Designing a minibinder against the Bradyrhizobium protein Bll0869

The target is Bll0869 from Bradyrhizobium, possibly a single domain of it: MLRTTLALVVIATIPGRTSYAQQRPLTDAEKKIITSTYGSRLKDPLSAQYRWPNLIKAQADAPDYCFQVNAKNSYGGYVGFQTVLGSVTQRNGTVVGYRYKMGAESSSMMNDTASEFCAIGGYRFQ

The starting design is a 68-residue minibinder: MNFDDVQFDELSDRQIRILRRHMAKELKKGIPKEEVRELVKFLEKRLKKEPRNRAIKEQLKLLKDYLK

The predicted pose of the binder on its target:
Amino acid sequence: MLRTTLALVVIATIPGRTSYAQQRPLTDAEKKIITSTYGSRLKDPLSAQYRWPNLIKAQADAPDYCFQVNAKNSYGGYVGFQTVLGSVTQRNGTVVGYRYKMGAESSSMMNDTASEFCAIGGYRFQ
Amino acid sequence: MNFDDVQFDELSDRQIRILRRHMAKELKKGIPKEEVRELVKFLEKRLKKEPRNRAIKEQLKLLKDYLK
Repeated sequence: MLRTTLALVVIATIPGRTSYAQQRPLTDAEKKIITSTYGSRLKDPLSAQYRWPNLIKAQADAPDYCFQVNAKNSYGGYVGFQTVLGSVTQRNGTVVGYRYKMGAESSSMMNDTASEFCAIGGYRFQ
Repeated sequence: MNFDDVQFDELSDRQIRILRRHMAKELKKGIPKEEVRELVKFLEKRLKKEPRNRAIKEQLKLLKDYLK
């Protein structure tokens, strides 16, 4: 029973582990690390609204990470959610650093590029 | 077109192809050549600091071809 079942189960189980083991939600502390870095790019960081998808490659040292931000412009009006591409630095499975790469900019070409990079990385937004 | 914050050194081959496609699409809109020359100067400065950066090399090829 064990030997026959083991041979069939090994073939069936190897491909299934990658999807779920590679993503996780961010903690509130990790979100603060990102917003304390990214917020310096905003006119009014305290009023900014965020969408936080799961970190997709949760076991990588410096994976790309995408979120959305809805920030106020200089006139106090919200500009709508825009996608931000960056990377997180992890230590012992915890985000300890963040680096902005592109997105939520004045250039539509760069914003479209950031959105496509996020999509191929598995980051989907409503 | 503002590349000051873009981190080209961490792009995969797939990401480099995507960036090249978006830049080519933007250039087809008829970007003023003076604006493209300024971007070339900026990227050449970056390339001197990162001489093996394939993403910068690929973007420079595309931009310089546009200026011909």

The site combines helical target residues (Met109, Met110, Asp112, Thr113, Glu116, Phe117, Ile120) with strand residues (Asp64 and Arg99 through Met102) and Ser107 in a loop. The binder meets it with its N-terminal loop and first helix. All structures and binding outcomes here are a model's predictions, not measurements. Each round is compared with the parent sequence, the best design up to that point.

Round 1. What does Gln15→Met do in the binder's first helix?

Result: It is predicted to weaken binding greatly. Gln15 hydrogen-bonds to the target's Asp64 and rests against Phe117, whereas the variant cannot be placed reliably. Methionine lacks the amide, so the lost hydrogen bond may be responsible.

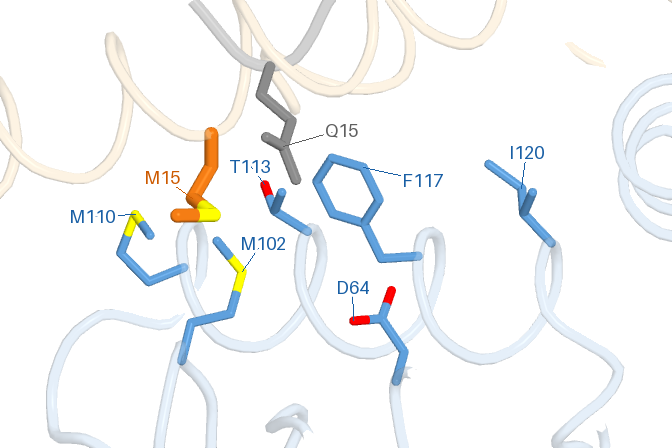
Gln15→Met near the target's Asp64 and Phe117, with the old side chain gray, the new one orange and target residues blue. Only one of the repeated predictions is pictured each time, with dashes for its possible hydrogen bonds; some don't hold up in repeat predictions, and the text doesn't count them.

Round 2. How does Arg21→Ile fare, further along that helix?

Result: It underperforms badly in silico. Arg21 forms a salt bridge with the target's Glu116, and with isoleucine no dependable pose emerges. A short hydrocarbon side chain cannot pair with a carboxylate, which probably explains the loss.

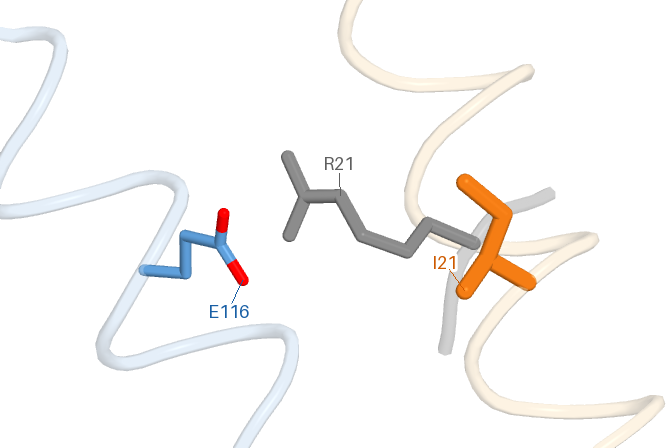
Arg21→Ile beside the target's Glu116.

Round 3. And the neighboring His22→Asn?

Result: This is computed to be favorable and becomes the parent sequence. His22 lies against the target's Met109, Asp112 and Thr113 and hydrogen-bonds to Glu116. Asn22 keeps the Met109 contact and the Glu116 bond, and its amide adds a hydrogen bond to Thr113, a plausible source of the gain.

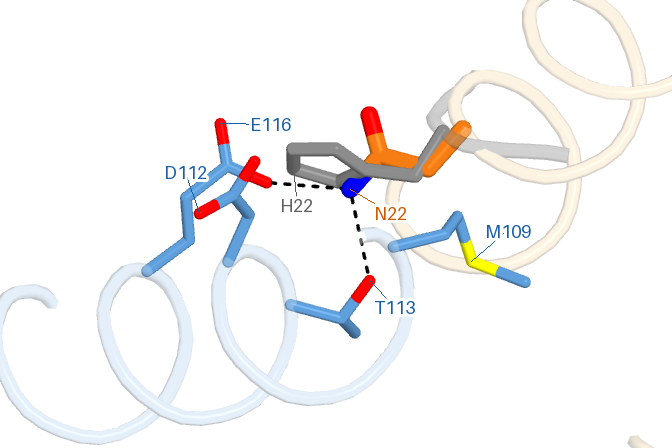
His22→Asn among the target's Met109, Asp112, Thr113 and Glu116.

Round 4. What follows from Asp5→Glu + Gln15→Val + Ile18→Val + Arg21→Lys?

Result: The variant is expected to be a much weaker binder, and its placement is uncertain. In the parent sequence, loop residue Asp5 pairs with the target's Arg41, and Ile18 nestles against Glu116, Phe117 and Ile120. The valines shrink Ile18 and remove Gln15's amide, while lysine shortens Arg21's reach, but the blame cannot be divided.

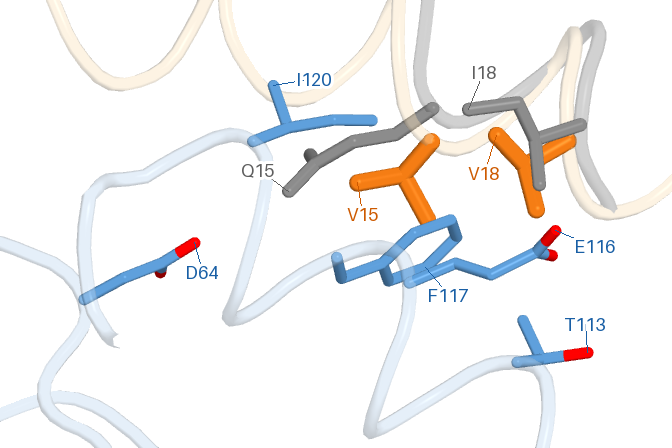
Ile18→Val and Gln15→Val laid onto the earlier pose, near the target's Asp64, Glu116, Phe117 and Ile120.

Round 5. How does the binder's loop respond to Gln7→Gly?

Result: Predicted binding weakens. Gln7 leans on the target's Lys101 and shares a backbone hydrogen bond with it. Gly7 only grazes Arg99, and the binder's Val6 loses touch with Met102. Glycine's flexibility may loosen the loop.

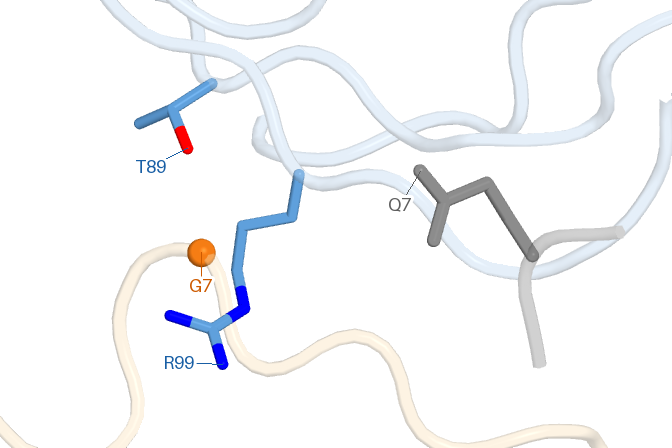
Gln7→Gly near the target's Thr89 and Arg99, with the old binder laid onto the new pose.

Round 6. What about Leu19→Phe in the first helix?

Result: The substitution is computed to be unfavorable. Both side chains contact the target's Met110, so the ring gains no new partner, while the binder's Gln7 loses its hold on Lys101. The extra bulk may shift the loop.

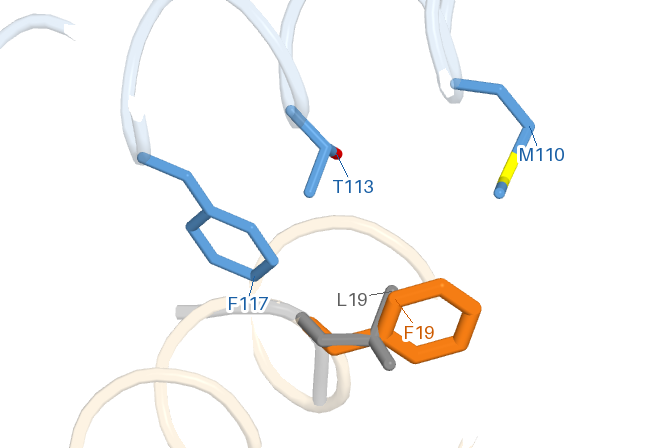
Leu19→Phe near the target's Met110, Thr113 and Phe117.

Round 7. Where does Asp5→Glu + Arg14→Val + Gln15→Leu + Arg21→Ala lead?

Result: It falls far below the parent sequence in silico, with no trustworthy pose. Arg14 had rested on the target's Ile120. The set also removes the groups that bond to Asp64 and Glu116, echoing rounds 1 and 2, though no single cause is isolated.

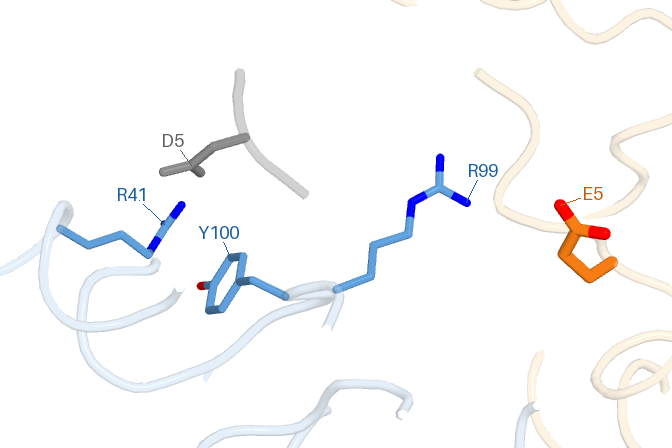
Asp5→Glu laid onto the earlier pose, near the target's Arg41, Arg99 and Tyr100.

Round 8. What happens with Glu10→Gly + Leu11→Trp + Leu19→Phe + Asn22→His?

Result: The combination is predicted to strengthen binding, and all four substitutions are carried forward. In the loop, Gly10 gives up a marginal contact with the target's Lys101, and Trp11 spans Met102 and Phe117, where leucine reached only Phe117. Phe19 now covers Met109 and Thr113 as well as Met110. His22 regains its original contacts, giving up the Thr113 hydrogen bond.

Phe19 and His22 each did less well in earlier single comparisons, so context seems to matter. Broader aromatic coverage of the nonpolar surface may explain the gain, but no one substitution can be credited.

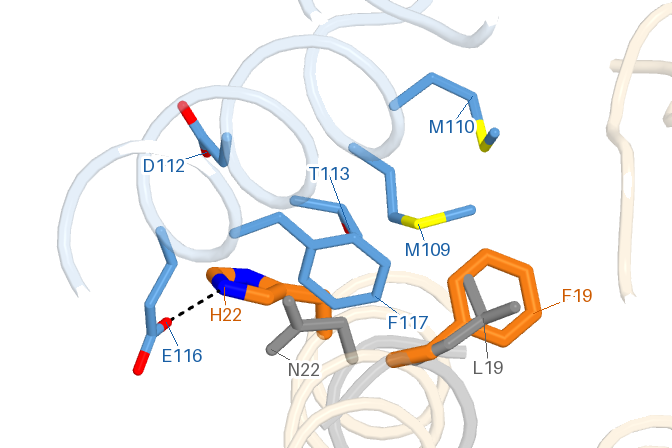
Asn22→His and Leu19→Phe facing the target's Met109, Met110, Asp112, Thr113, Glu116 and Phe117.

Round 9. What is the effect of Arg14→Ser + Phe19→Leu?

Result: Binding is predicted to weaken sharply. Ser14 no longer reaches the target's Ile120, and Leu19 keeps Met110 and Thr113 but loses Met109. The binder's Gln7 also drops a hydrogen bond to Arg99. Both substitutions uncover nonpolar surface, and either could be costly.

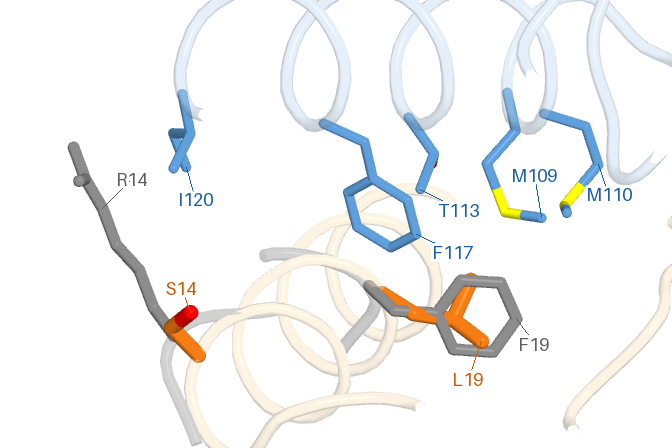
Phe19→Leu and Arg14→Ser near the target's Met109, Met110, Phe117 and Ile120.

Round 10. How does the first helix take Arg21→Gln + Glu26→Phe?

Result: The pair underperforms in silico. Neutral Gln21 loses the salt bridge to the target's Glu116, while Phe26 touches Met109 just as glutamate did. Given round 2, the missing charge is the likelier cause.

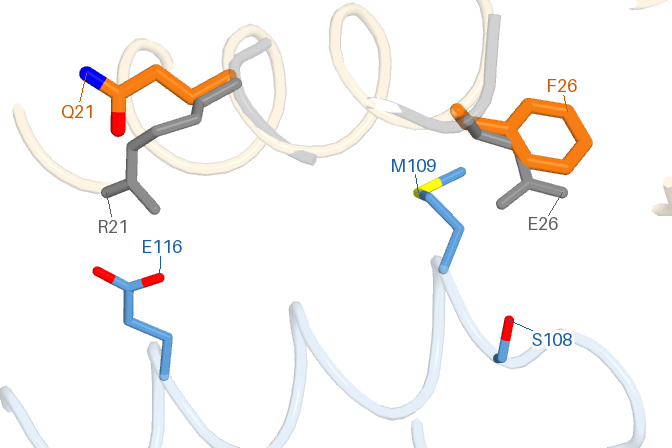
Glu26→Phe and Arg21→Gln near the target's Ser108, Met109 and Glu116.

Round 11. What comes of Asp9→Glu + Met23→Tyr?

Result: This variant is expected to be a stronger binder and becomes the parent sequence. In the loop, Glu9 loses aspartate's faint contact with the target's Arg99. In the helix, Tyr23 takes over methionine's contact with Met109. The binder's Met1 replaces Phe3 against Met110, and Asp5's salt bridge to Arg41 disappears. An aromatic face may suit Met109, but these contacts do not clearly explain the gain.

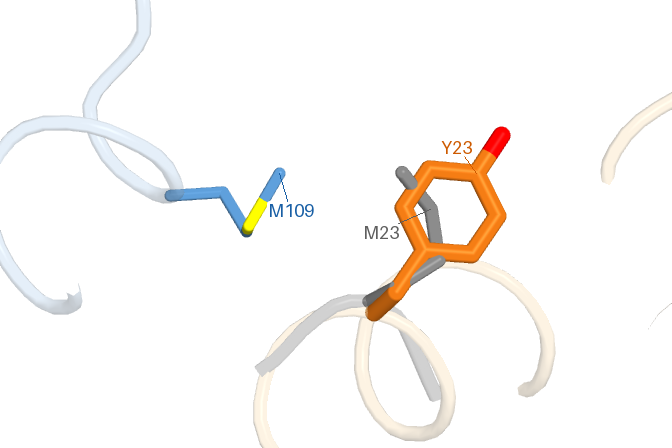
Met23→Tyr beside the target's Met109.

Round 12. How does Gln7→Gly + Arg14→Lys compare?

Result: It is computed to be unfavorable. Gln7 now hydrogen-bonds to the backbone of the target's Tyr100, and glycine makes no lasting contact. Lys14 preserves the contact with Ile120, so suspicion falls on the glycine.

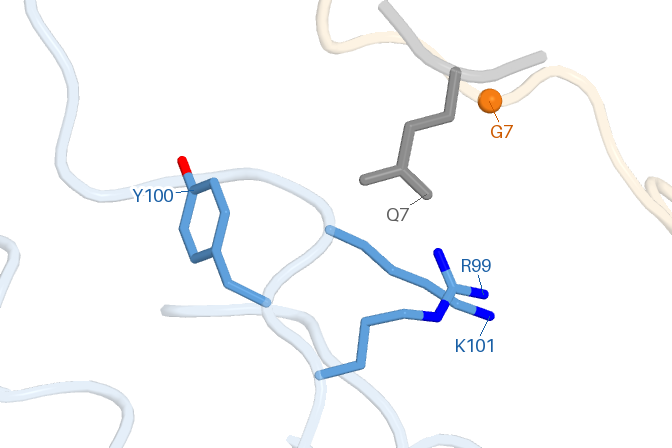
Gln7→Gly near the target's Arg99, Tyr100 and Lys101.

Round 13. What does Gln59→Val do in the binder's third helix?

Result: It is predicted to weaken binding. Neither residue engages the target, so contacts offer no explanation. Valine is a poorer helix former and might disturb the binder's own fold.

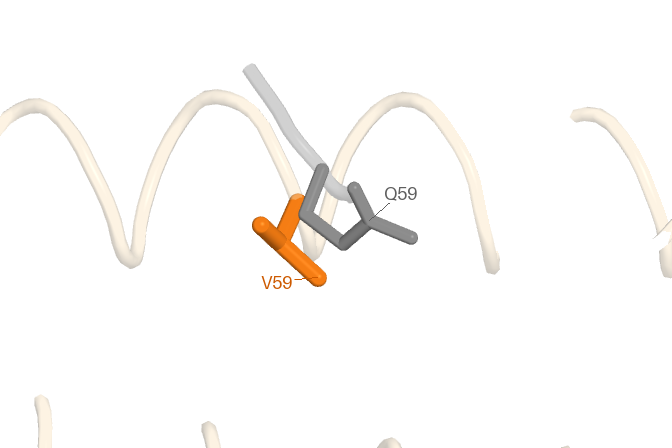
Gln59→Val, with no target residue close enough to be drawn.

Round 14. What about Asp5→Asn + Arg14→Lys?

Result: Predicted binding is essentially unchanged, and the parent sequence stays. Asp5 has no persistent partner, and Asn5 merely brushes the target's Lys101. Lys14 lies against Ile120 as arginine does, suggesting that either long side chain supplies enough hydrocarbon.

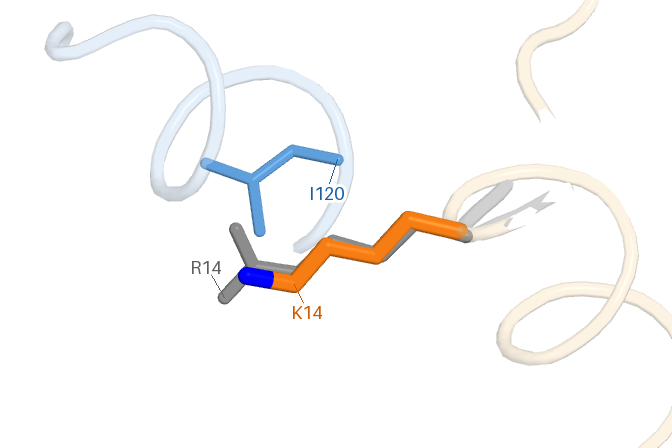
Arg14→Lys beside the target's Ile120.

Round 15. And Asp5→Asn + Gln7→Gly, both in the loop?

Result: A weaker binder is expected. Asn5 meets the target's Arg41, and Gly7 trades the Tyr100 bond for a backbone hydrogen bond with Lys101, while the binder's Phe19 loses Met109. Every variant with Gly7 has underperformed, suggesting that backbone bonding alone does not replace glutamine.

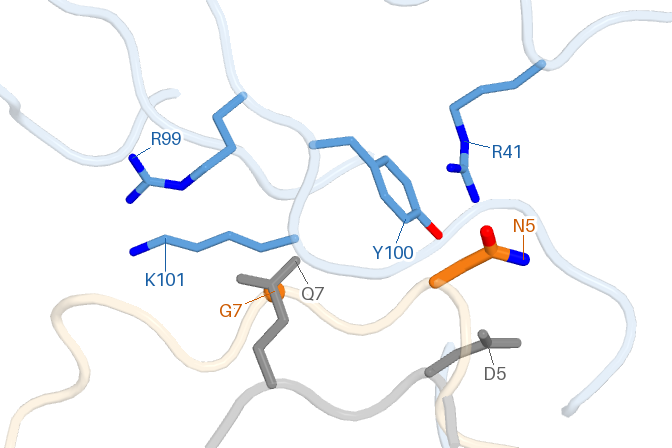
Gln7→Gly and Asp5→Asn near the target's Arg41, Arg99, Tyr100 and Lys101.

Round 16. What does Asp5→Asn do alone?

Result: It performs about level with the parent sequence in silico and is not adopted. The previously unengaged position only skims the target's Lys101. This supports reading Lys14 as tolerated in round 14 and Gly7 as the liability in round 15.

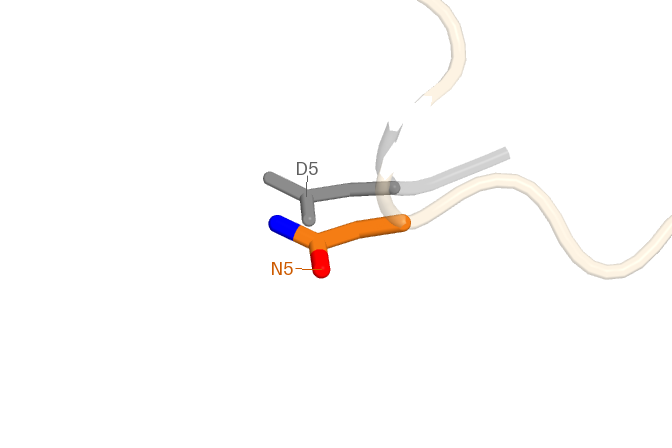
Asp5→Asn, with no target residue close enough to be drawn.

The best design comes from round 11. It carries Asp9→Glu + Glu10→Gly + Leu11→Trp + Leu19→Phe + Met23→Tyr, has a confidently modelled interface, and is predicted to bind far more strongly than the starting design: MNFDDVQFEGWSDRQIRIFRRHYAKELKKGIPKEEVRELVKFLEKRLKKEPRNRAIKEQLKLLKDYLK

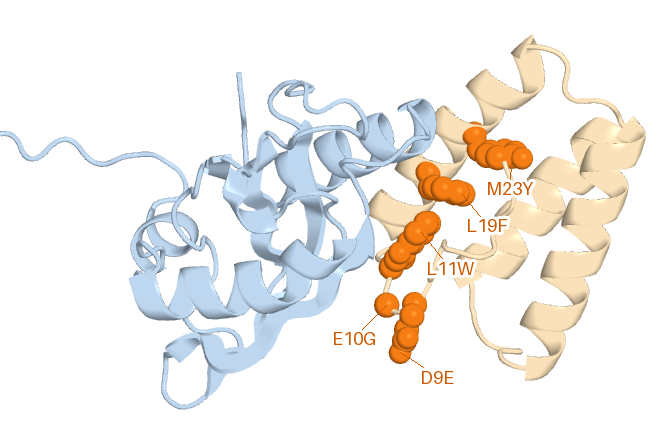
The final complex, with the target pale blue, the binder pale orange and side chains that differ from the start as orange spheres.

So what does this target want? The predictions favor broad nonpolar coverage. The binder's Trp11 covers the target's Met102 and Phe117, and Ile18 sits against Glu116, Phe117 and Ile120. Binder residues Met1, Val6, Phe19, Tyr23 and Glu26 surround the target's Met109 and Met110. The aromatics arrived in combinations, and Phe19 alone was unfavorable, so bulk appears to help only in the right setting.

The predictions also favor specific polar side chains on the binder: Arg21 to pair with the target's Glu116, a hydrogen-bonding His or Asn at 22, and Gln7 to reach the strand. Gln15 is worth keeping against Phe117, although its Asp64 bond is not seen in the final model. Position 14 suits a long Arg or Lys over Ile120, and position 5 accepts Asp or Asn.

They disfavor hydrophobic replacements at binder position 15, loss of charge at 21, glycine at 7, and shrinking 14 and 19 together. Valine at 59 is also disfavored, although it lies away from the interface.